# Mutating a minibinder against a bacterial DUF4280 protein

The target, a bacterial DUF4280 domain-containing protein: MPQKITEKAVLQCDKGTIETQLTVTSQNFFYIENKAIATERDKEPNINIQPLGLCKLKPFSGGYRPCMPAPLLWKQTAEKDELNGHKILLDTSFCPCATGGTIKVVDKGHKESHELE

The starting minibinder, 91 residues long: DPKKKERLKMLKQLLKELKQFKKEAEGFDPKIAKMAEDIIKIVKKIIKLAKKGKKTTKAIKKFKRKMKKLNKALKKRGMHMKDFNFANYIW

Here is the predicted structure of the unmutated complex.
Amino acid sequence: MPQKITEKAVLQCDKGTIETQLTVTSQNFFYIENKAIATERDKEPNINIQPLGLCKLKPFSGGYRPCMPAPLLWKQTAEKDELNGHKILLDTSFCPCATGGTIKVVDKGHKESHELE
Amino acid sequence: DPKKKERLKMLKQLLKELKQFKKEAEGFDPKIAKMAEDIIKIVKKIIKLAKKGKKTTKAIKKFKRKMKKLNKALKKRGMHMKDFNFANYIW
């Protein structure tokens, strides 16, 4: 069963080289384990989504160029539940990057479990 | 009276934050938003009484009971609300 994600949720890009943690700025009133619940608005590069190391789609001189996150839209969000007018993110949510990779959630950031709507 | 003025400032700030909380809760759970509206009404009454120099003790007790119910409802949804620090320390 999909679960809500929070601040410090761990993100991974299938074309990236490291994981990073999600930062939540889209709302400031609803929390799980003292960490703000993430919404679909939490997609701003270098604010909500930090670089995921190097990008395997940008090769150069025996390596890869740095990740420059270009998140498009979060997909597979909550169907109905919104905070501050934006759909809640789930551990099944993913965000395509304009460079060509896909950013997914590999840890929800908390240990709580609850039913979704 | 600087203490009265500071108390009213904090109550008005609490009211502003509760109104925003209610607005954000409407897309999540209308029952939680309704609970927030009831609390907003109580805070408005506390502000009115405090401005007139009247006793607020009864209204503050009702506020605390309604906040406890709201926190319990959020806990059933596996979450909790932002800590409204000044509401806990200035009453």

The site lay in the target's loops. Binder helices 1 and 3 met the target's Phe30, and the end of helix 1 reached the target's Asp81 to Asn84. A binder loop after helix 3 made backbone hydrogen bonds with the target's Phe29 and Tyr31.

All structures and outcomes here were computed, not measured. Each design was made from the best one so far, called the reference, and compared with it.

Design 1. Gly78→Pro changed a binder loop residue that only grazed the target's Ile32 and His114. For binding, it was predicted to be very harmful. No reliable pose emerged, perhaps because proline's ring restricted a backbone that needed to turn out of helix 3.

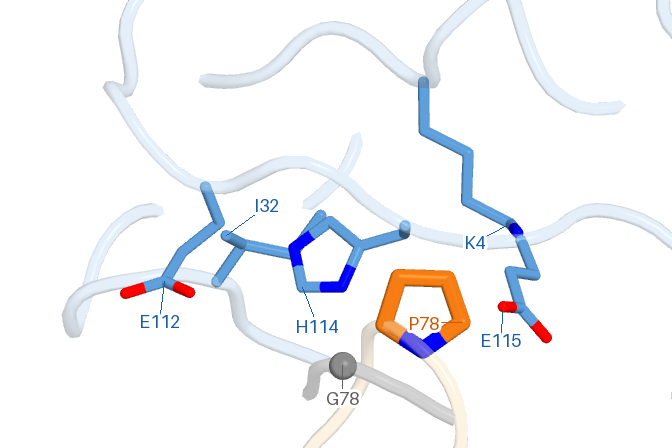
Gly78→Pro, with the old residue in gray, the new in orange, and target Ile32, Glu112 and His114 in blue. In every panel, a dashed line is a polar contact in that particular model; only those that persist from model to model count as bonds in the text.

Design 2. Glu24→Val in helix 1 came with Phe84→Met in the loop. Both old residues lay against the target's Phe29, and Glu24 also met its Asn84. The variant behaved as an improved binder in the prediction and became the reference. Val24 added contacts with target Phe30 and Leu83 and a backbone hydrogen bond to target Asn84, while Met84 stayed on Phe29. Binder Arg77 lost its salt bridge to target Asp81. Valine plausibly suited these greasy neighbors better than a charged glutamate, though neither mutation was tested alone.

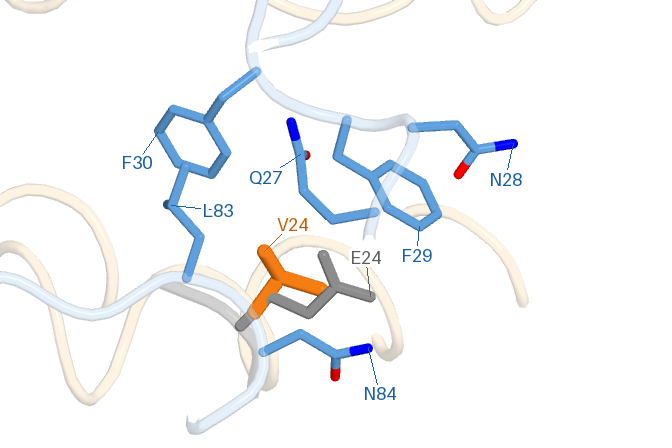
Glu24→Val among target Phe29, Phe30, Leu83 and Asn84.

Design 3. Phe21→Tyr altered a helix 1 ring resting on the target's Phe29 and Phe30, and Arg77→Lys a helix 3 residue skimming its Asp81, His114 and Glu117. Binding was modelled for the pair, which hurt it badly. Tyr21 kept both partners and Lys77's backbone bonded to His114, but binder Phe28 lost touch with Phe30. The added hydroxyl may have been hard to accommodate among the rings.

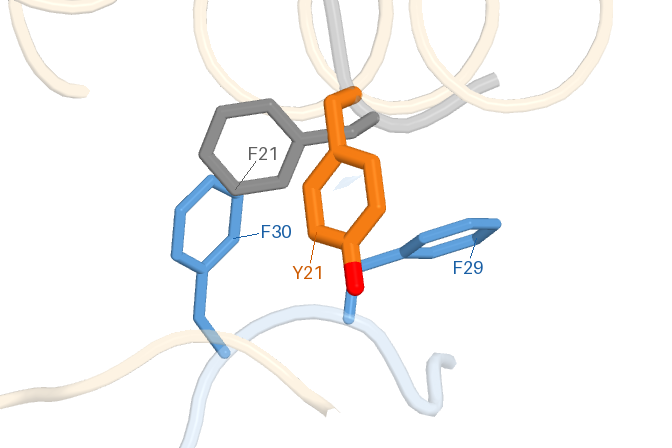
Phe21→Tyr beside target Phe29 and Phe30.

Design 4. His80→Ala trimmed a loop residue that leaned on the target's Tyr31 and Asn34 and hydrogen-bonded to both. The mutation was predicted to be harmful to binding. Ala80 retained just the backbone bond to Tyr31, so the histidine side chain may have supplied something a methyl group could not.

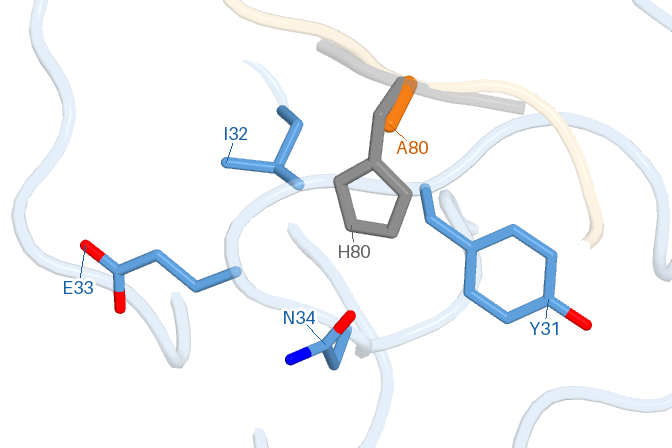
His80→Ala near target Tyr31 and Asn34.

Design 5. Glu17→Tyr in helix 1 was paired with Leu74→Met in helix 3. Glu17 had hardly reached the target's Phe29, while Leu74 sat on its Phe30. The variant was modelled as a compromised binder. Met74 stayed on Phe30 and Tyr17 settled against Phe29, but binder Lys82 and Met84 lost their hold on Phe29, including Lys82's backbone bond. The tyrosine may have displaced the loop.

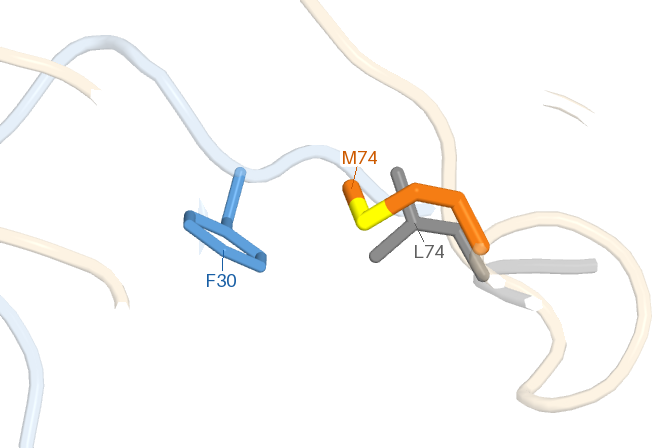
Leu74→Met beside target Phe30.

Design 6. His80→Ser put a small polar residue where histidine had met the target's Tyr31 and Asn34. It neither helped nor hurt predicted binding, and the reference stayed. Like alanine, serine kept only the backbone bond to Tyr31, so the contacts did not explain why it fared better. Evidently the bonds to Asn34 were not essential.

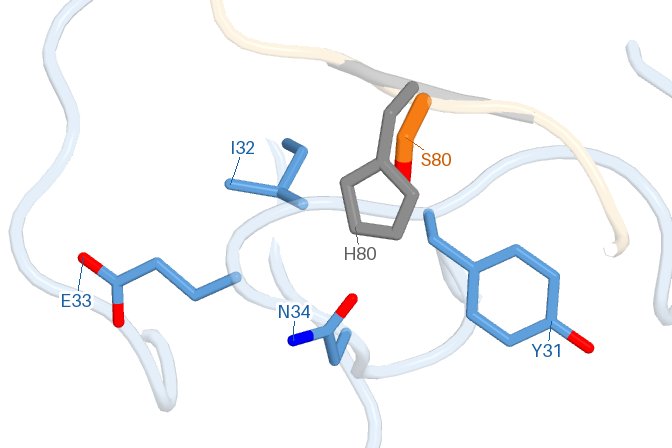
His80→Ser with target Tyr31 through Asn34.

Design 7. His80→Met placed a long nonpolar chain at the same spot by the target's Tyr31 and Asn34. For computed binding, this was very harmful. Met80 also kept only the Tyr31 backbone bond, while binder Gly78 gained a bond to target His114. The position may prefer polar side chains, but its contacts did not separate methionine from serine.

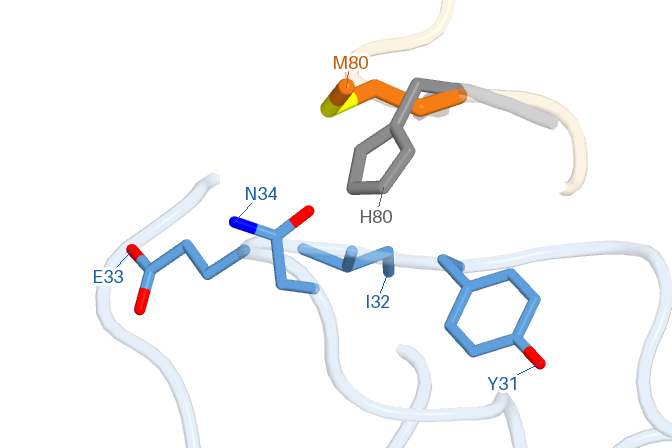
His80→Met near target Tyr31 and Asn34.

Design 8. Phe28→Tyr was combined with Lys82→Phe. At the end of helix 1, Phe28 had nestled among the target's Lys4, Phe30, Asp81, Leu83 and Ile88, its backbone bonded to target Glu82. In the loop, Lys82 had touched and bonded to target Phe29. The variant behaved as a severely compromised binder in the prediction. It could not be placed with confidence, and either a buried hydroxyl or a bulky ring in the loop could have been responsible.

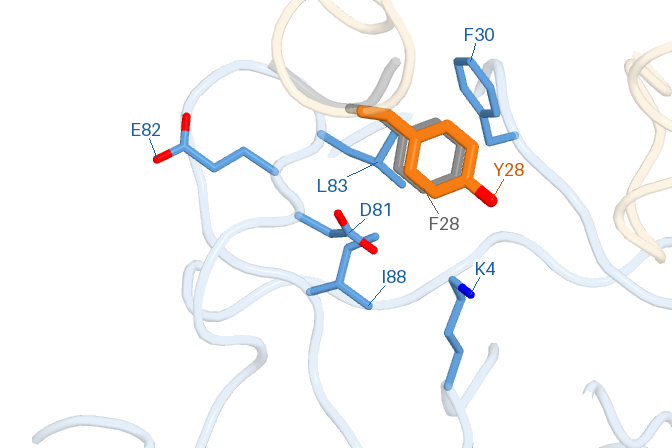
Phe28→Tyr among target Lys4, Phe30, Asp81, Leu83 and Ile88.

Design 9. Glu17→Lys reversed a charge at the fringe of the target's Phe29, and Phe21→Trp enlarged the ring against its Phe29 and Phe30. Binding was computed for the pair, which hurt it greatly. Lys17 remained peripheral and Trp21 met both rings, but binder Val24 lost its backbone bond to target Asn84, and binder Lys82 no longer rested on Phe29. Tryptophan's bulk may have shifted its neighbors.

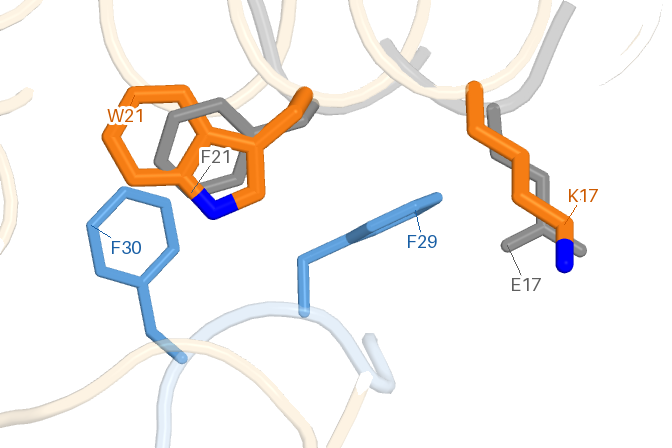
Phe21→Trp and Glu17→Lys beside target Phe29 and Phe30.

Design 10. Glu17→His and Phe21→Gln changed the same helix 1 positions facing the target's Phe29 and Phe30. Together they were predicted to be very harmful to binding. Both new residues touched Phe29, but neither Gln21 nor binder Phe28 reached Phe30. A flexible polar amide was probably a poor substitute for a ring in this aromatic cluster.

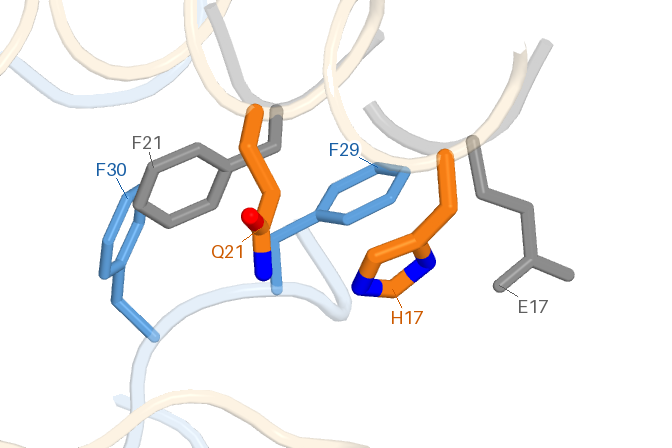
Phe21→Gln and Glu17→His beside target Phe29 and Phe30.

Design 11. Gly27→Asn and Phe28→Lys replaced the helix 1 residues whose backbones bonded to the target's Glu82, including the ring lying on its Leu83 and Ile88. The variant was modelled as a far poorer binder, with no dependable pose. Burying a charge would likely be costly, and asparagine might also have disturbed the backbone pairing.

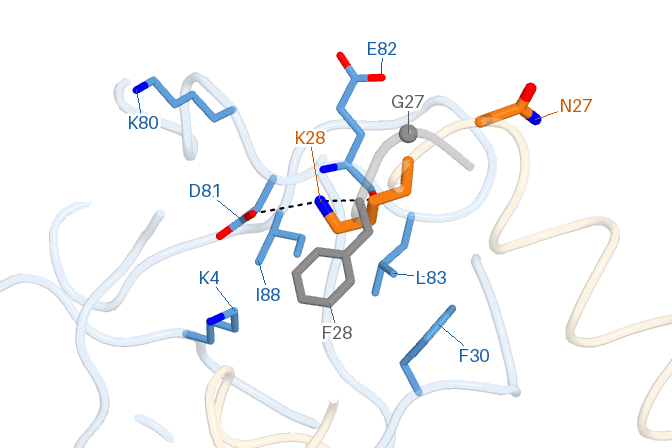
Phe28→Lys and Gly27→Asn near target Phe30, Glu82, Leu83 and Ile88.

Design 12. Arg77→Lys was now tried alone, where arginine had brushed the target's Asp81, His114 and Glu117. It helped predicted binding, and this design became the reference. Lys77 made no lasting target contact, and binder Met79 came away from target Lys4, so the contacts did not explain the gain. The result did point to Phe21→Tyr as the likely problem in design 3.

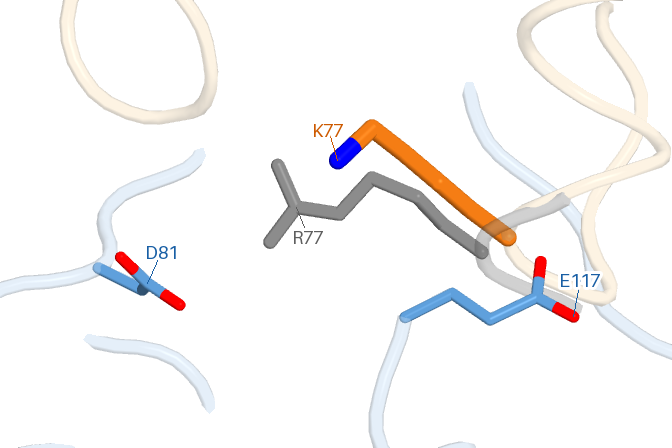
Arg77→Lys with target Asp81 and Glu117.

Design 13. Ala25→Val enlarged a helix 1 residue sitting directly on the target's Phe30. For binding, it was computed to be very harmful. No convincing pose was found, suggesting that there was room here for a methyl group but not a branched side chain.

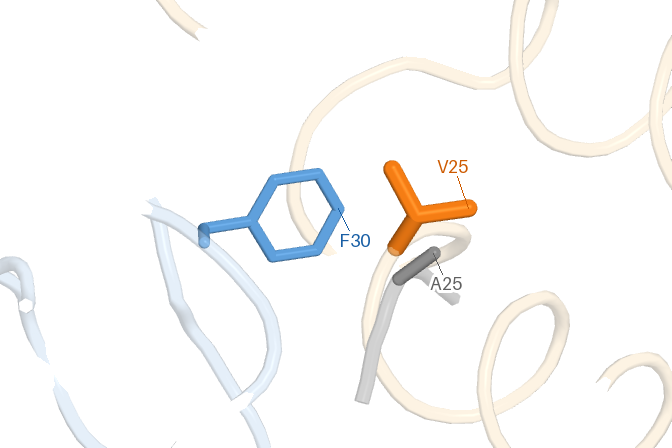
Ala25→Val beside target Phe30.

Design 14. Gly78→Asn added a side chain where the loop lightly touched the target's Tyr31, Ile32 and Glu112. The variant was predicted to bind about as well as the reference and was not carried forward. Asn78 made only glancing contacts with target Tyr31, Ile32, Ser113 and His114. Asparagine can adopt some of glycine's unusual backbone angles, which may be why it was tolerated where proline was not.

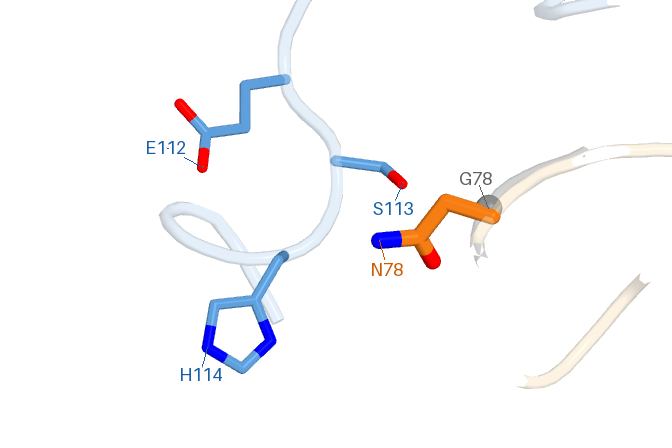
Gly78→Asn near target Glu112, Ser113 and His114.

Design 15. Lys82→Glu and Met84→Gln changed loop residues that both rested on the target's Phe29. Binding was modelled for the pair, which hurt it badly. Binder Glu82 lay against target Tyr31 instead, without the backbone bond to Phe29, and Gln84 found no steady partner. Releasing Phe29 probably loosened the loop, though the blame could not be assigned to either mutation.

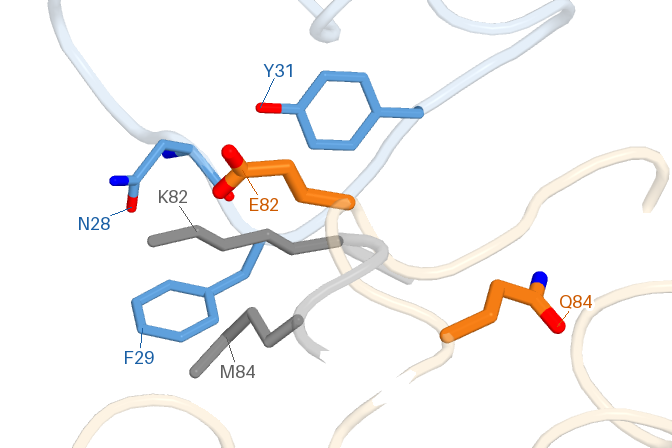
Lys82→Glu and Met84→Gln near target Asn28, Phe29 and Tyr31.

Design 16. Phe28→Leu removed the ring held among the target's Lys4, Phe30, Asp81, Leu83 and Ile88, and Lys82→Gly removed a side chain from its Phe29. The combination was predicted to be very harmful to binding. Leu28 fell short of Lys4 and Ile88, while Gly82 lost the backbone bond to Phe29 and scarcely met it. An underfilled pocket, a floppier loop or both may have been the cause.

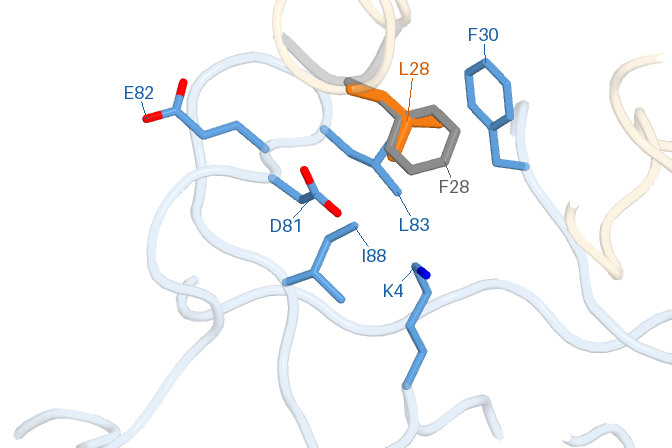
Phe28→Leu among target Lys4, Phe30, Leu83 and Ile88.

Design 17. Val24→Thr came with Met84→Leu. Val24 had contacted the target's Phe29, Phe30, Leu83 and Asn84, and Met84 its Phe29. The variant behaved as an improved binder in the prediction and became the reference. Thr24 preserved valine's contacts and backbone bond, Leu84 had no persistent target contact, and binder Met79 regained target Lys4. Threonine offers valine's branched shape with a hydroxyl that might suit the neighboring Asn84, but its effect was not isolated.

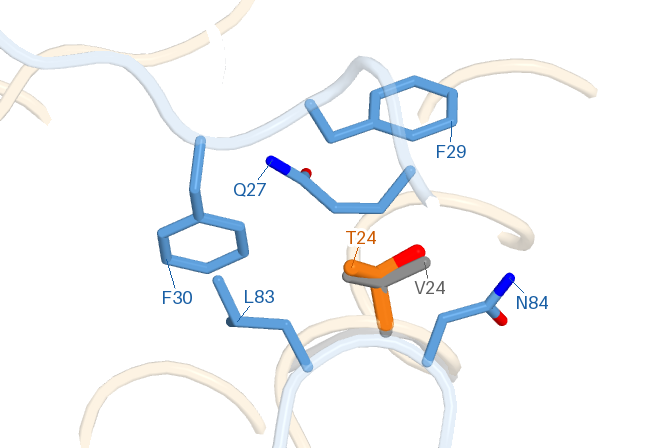
Val24→Thr among target Phe29, Phe30, Leu83 and Asn84.

Design 18. His80→Glu brought a negative charge to the loop position against the target's Tyr31 and Asn34. It hurt predicted binding and was dropped. Glu80 kept hydrogen bonds to both residues' backbones but lost histidine's packing and its bond to the Asn34 side chain. Polarity alone seemed insufficient, perhaps because the target's nearby Glu33 disfavored another acid.

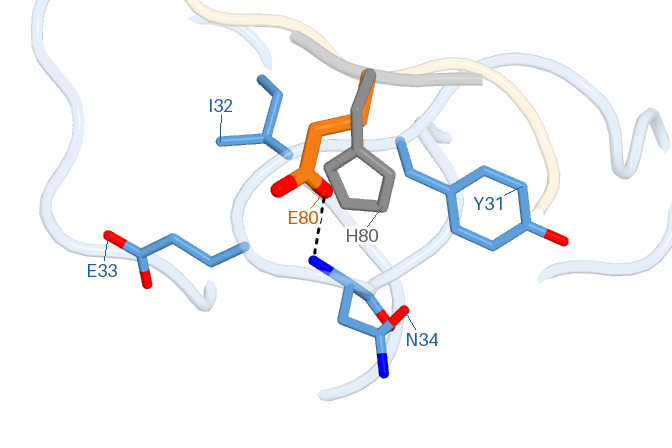
His80→Glu near target Tyr31, Glu33 and Asn34.

The best design overall was design 17, which carried Glu24→Thr, Arg77→Lys and Phe84→Leu relative to the start. It was predicted to bind far better than the starting design, with a confidently modelled interface.

Its sequence: DPKKKERLKMLKQLLKELKQFKKTAEGFDPKIAKMAEDIIKIVKKIIKLAKKGKKTTKAIKKFKRKMKKLNKALKKKGMHMKDLNFANYIW

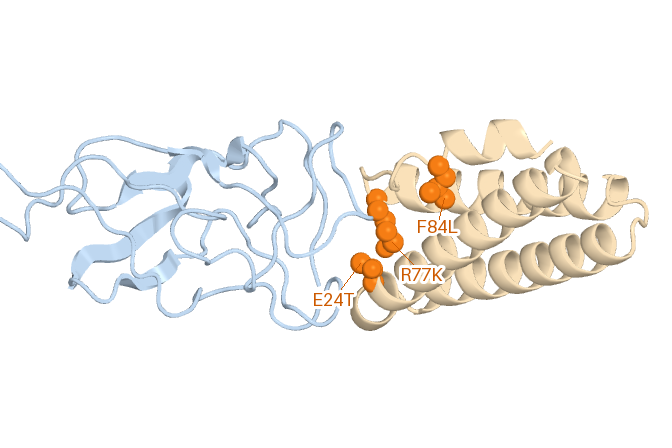
The final complex, with the target in pale blue, the binder in pale orange and side chains that differ from the start as orange spheres.

The predictions favored a binder that fitted closely around the target's Phe29 and Phe30. On the binder, that meant phenylalanine at 21, a small alanine at 25, leucine at 74 and a compact, branched threonine or valine at 24. Binder Phe28 filled the space by target Leu83 and Ile88. Backbone hydrogen bonds tied binder residues 24, 27 and 28 to target Asn84 and Glu82, and binder residues 80 and 82 to target Tyr31 and Phe29. In and near the binder's loop, the predictions favored lysine at 77 and 82, glycine or asparagine at 78, and histidine or serine at 80, while 84 did not need a ring.

The clearest things to avoid were valine at 25, proline at 78, and methionine or, less severely, alanine or glutamate at 80. Every design that replaced binder Phe21, Phe28 or Lys82 was also predicted to bind far worse, although each of those carried a second mutation.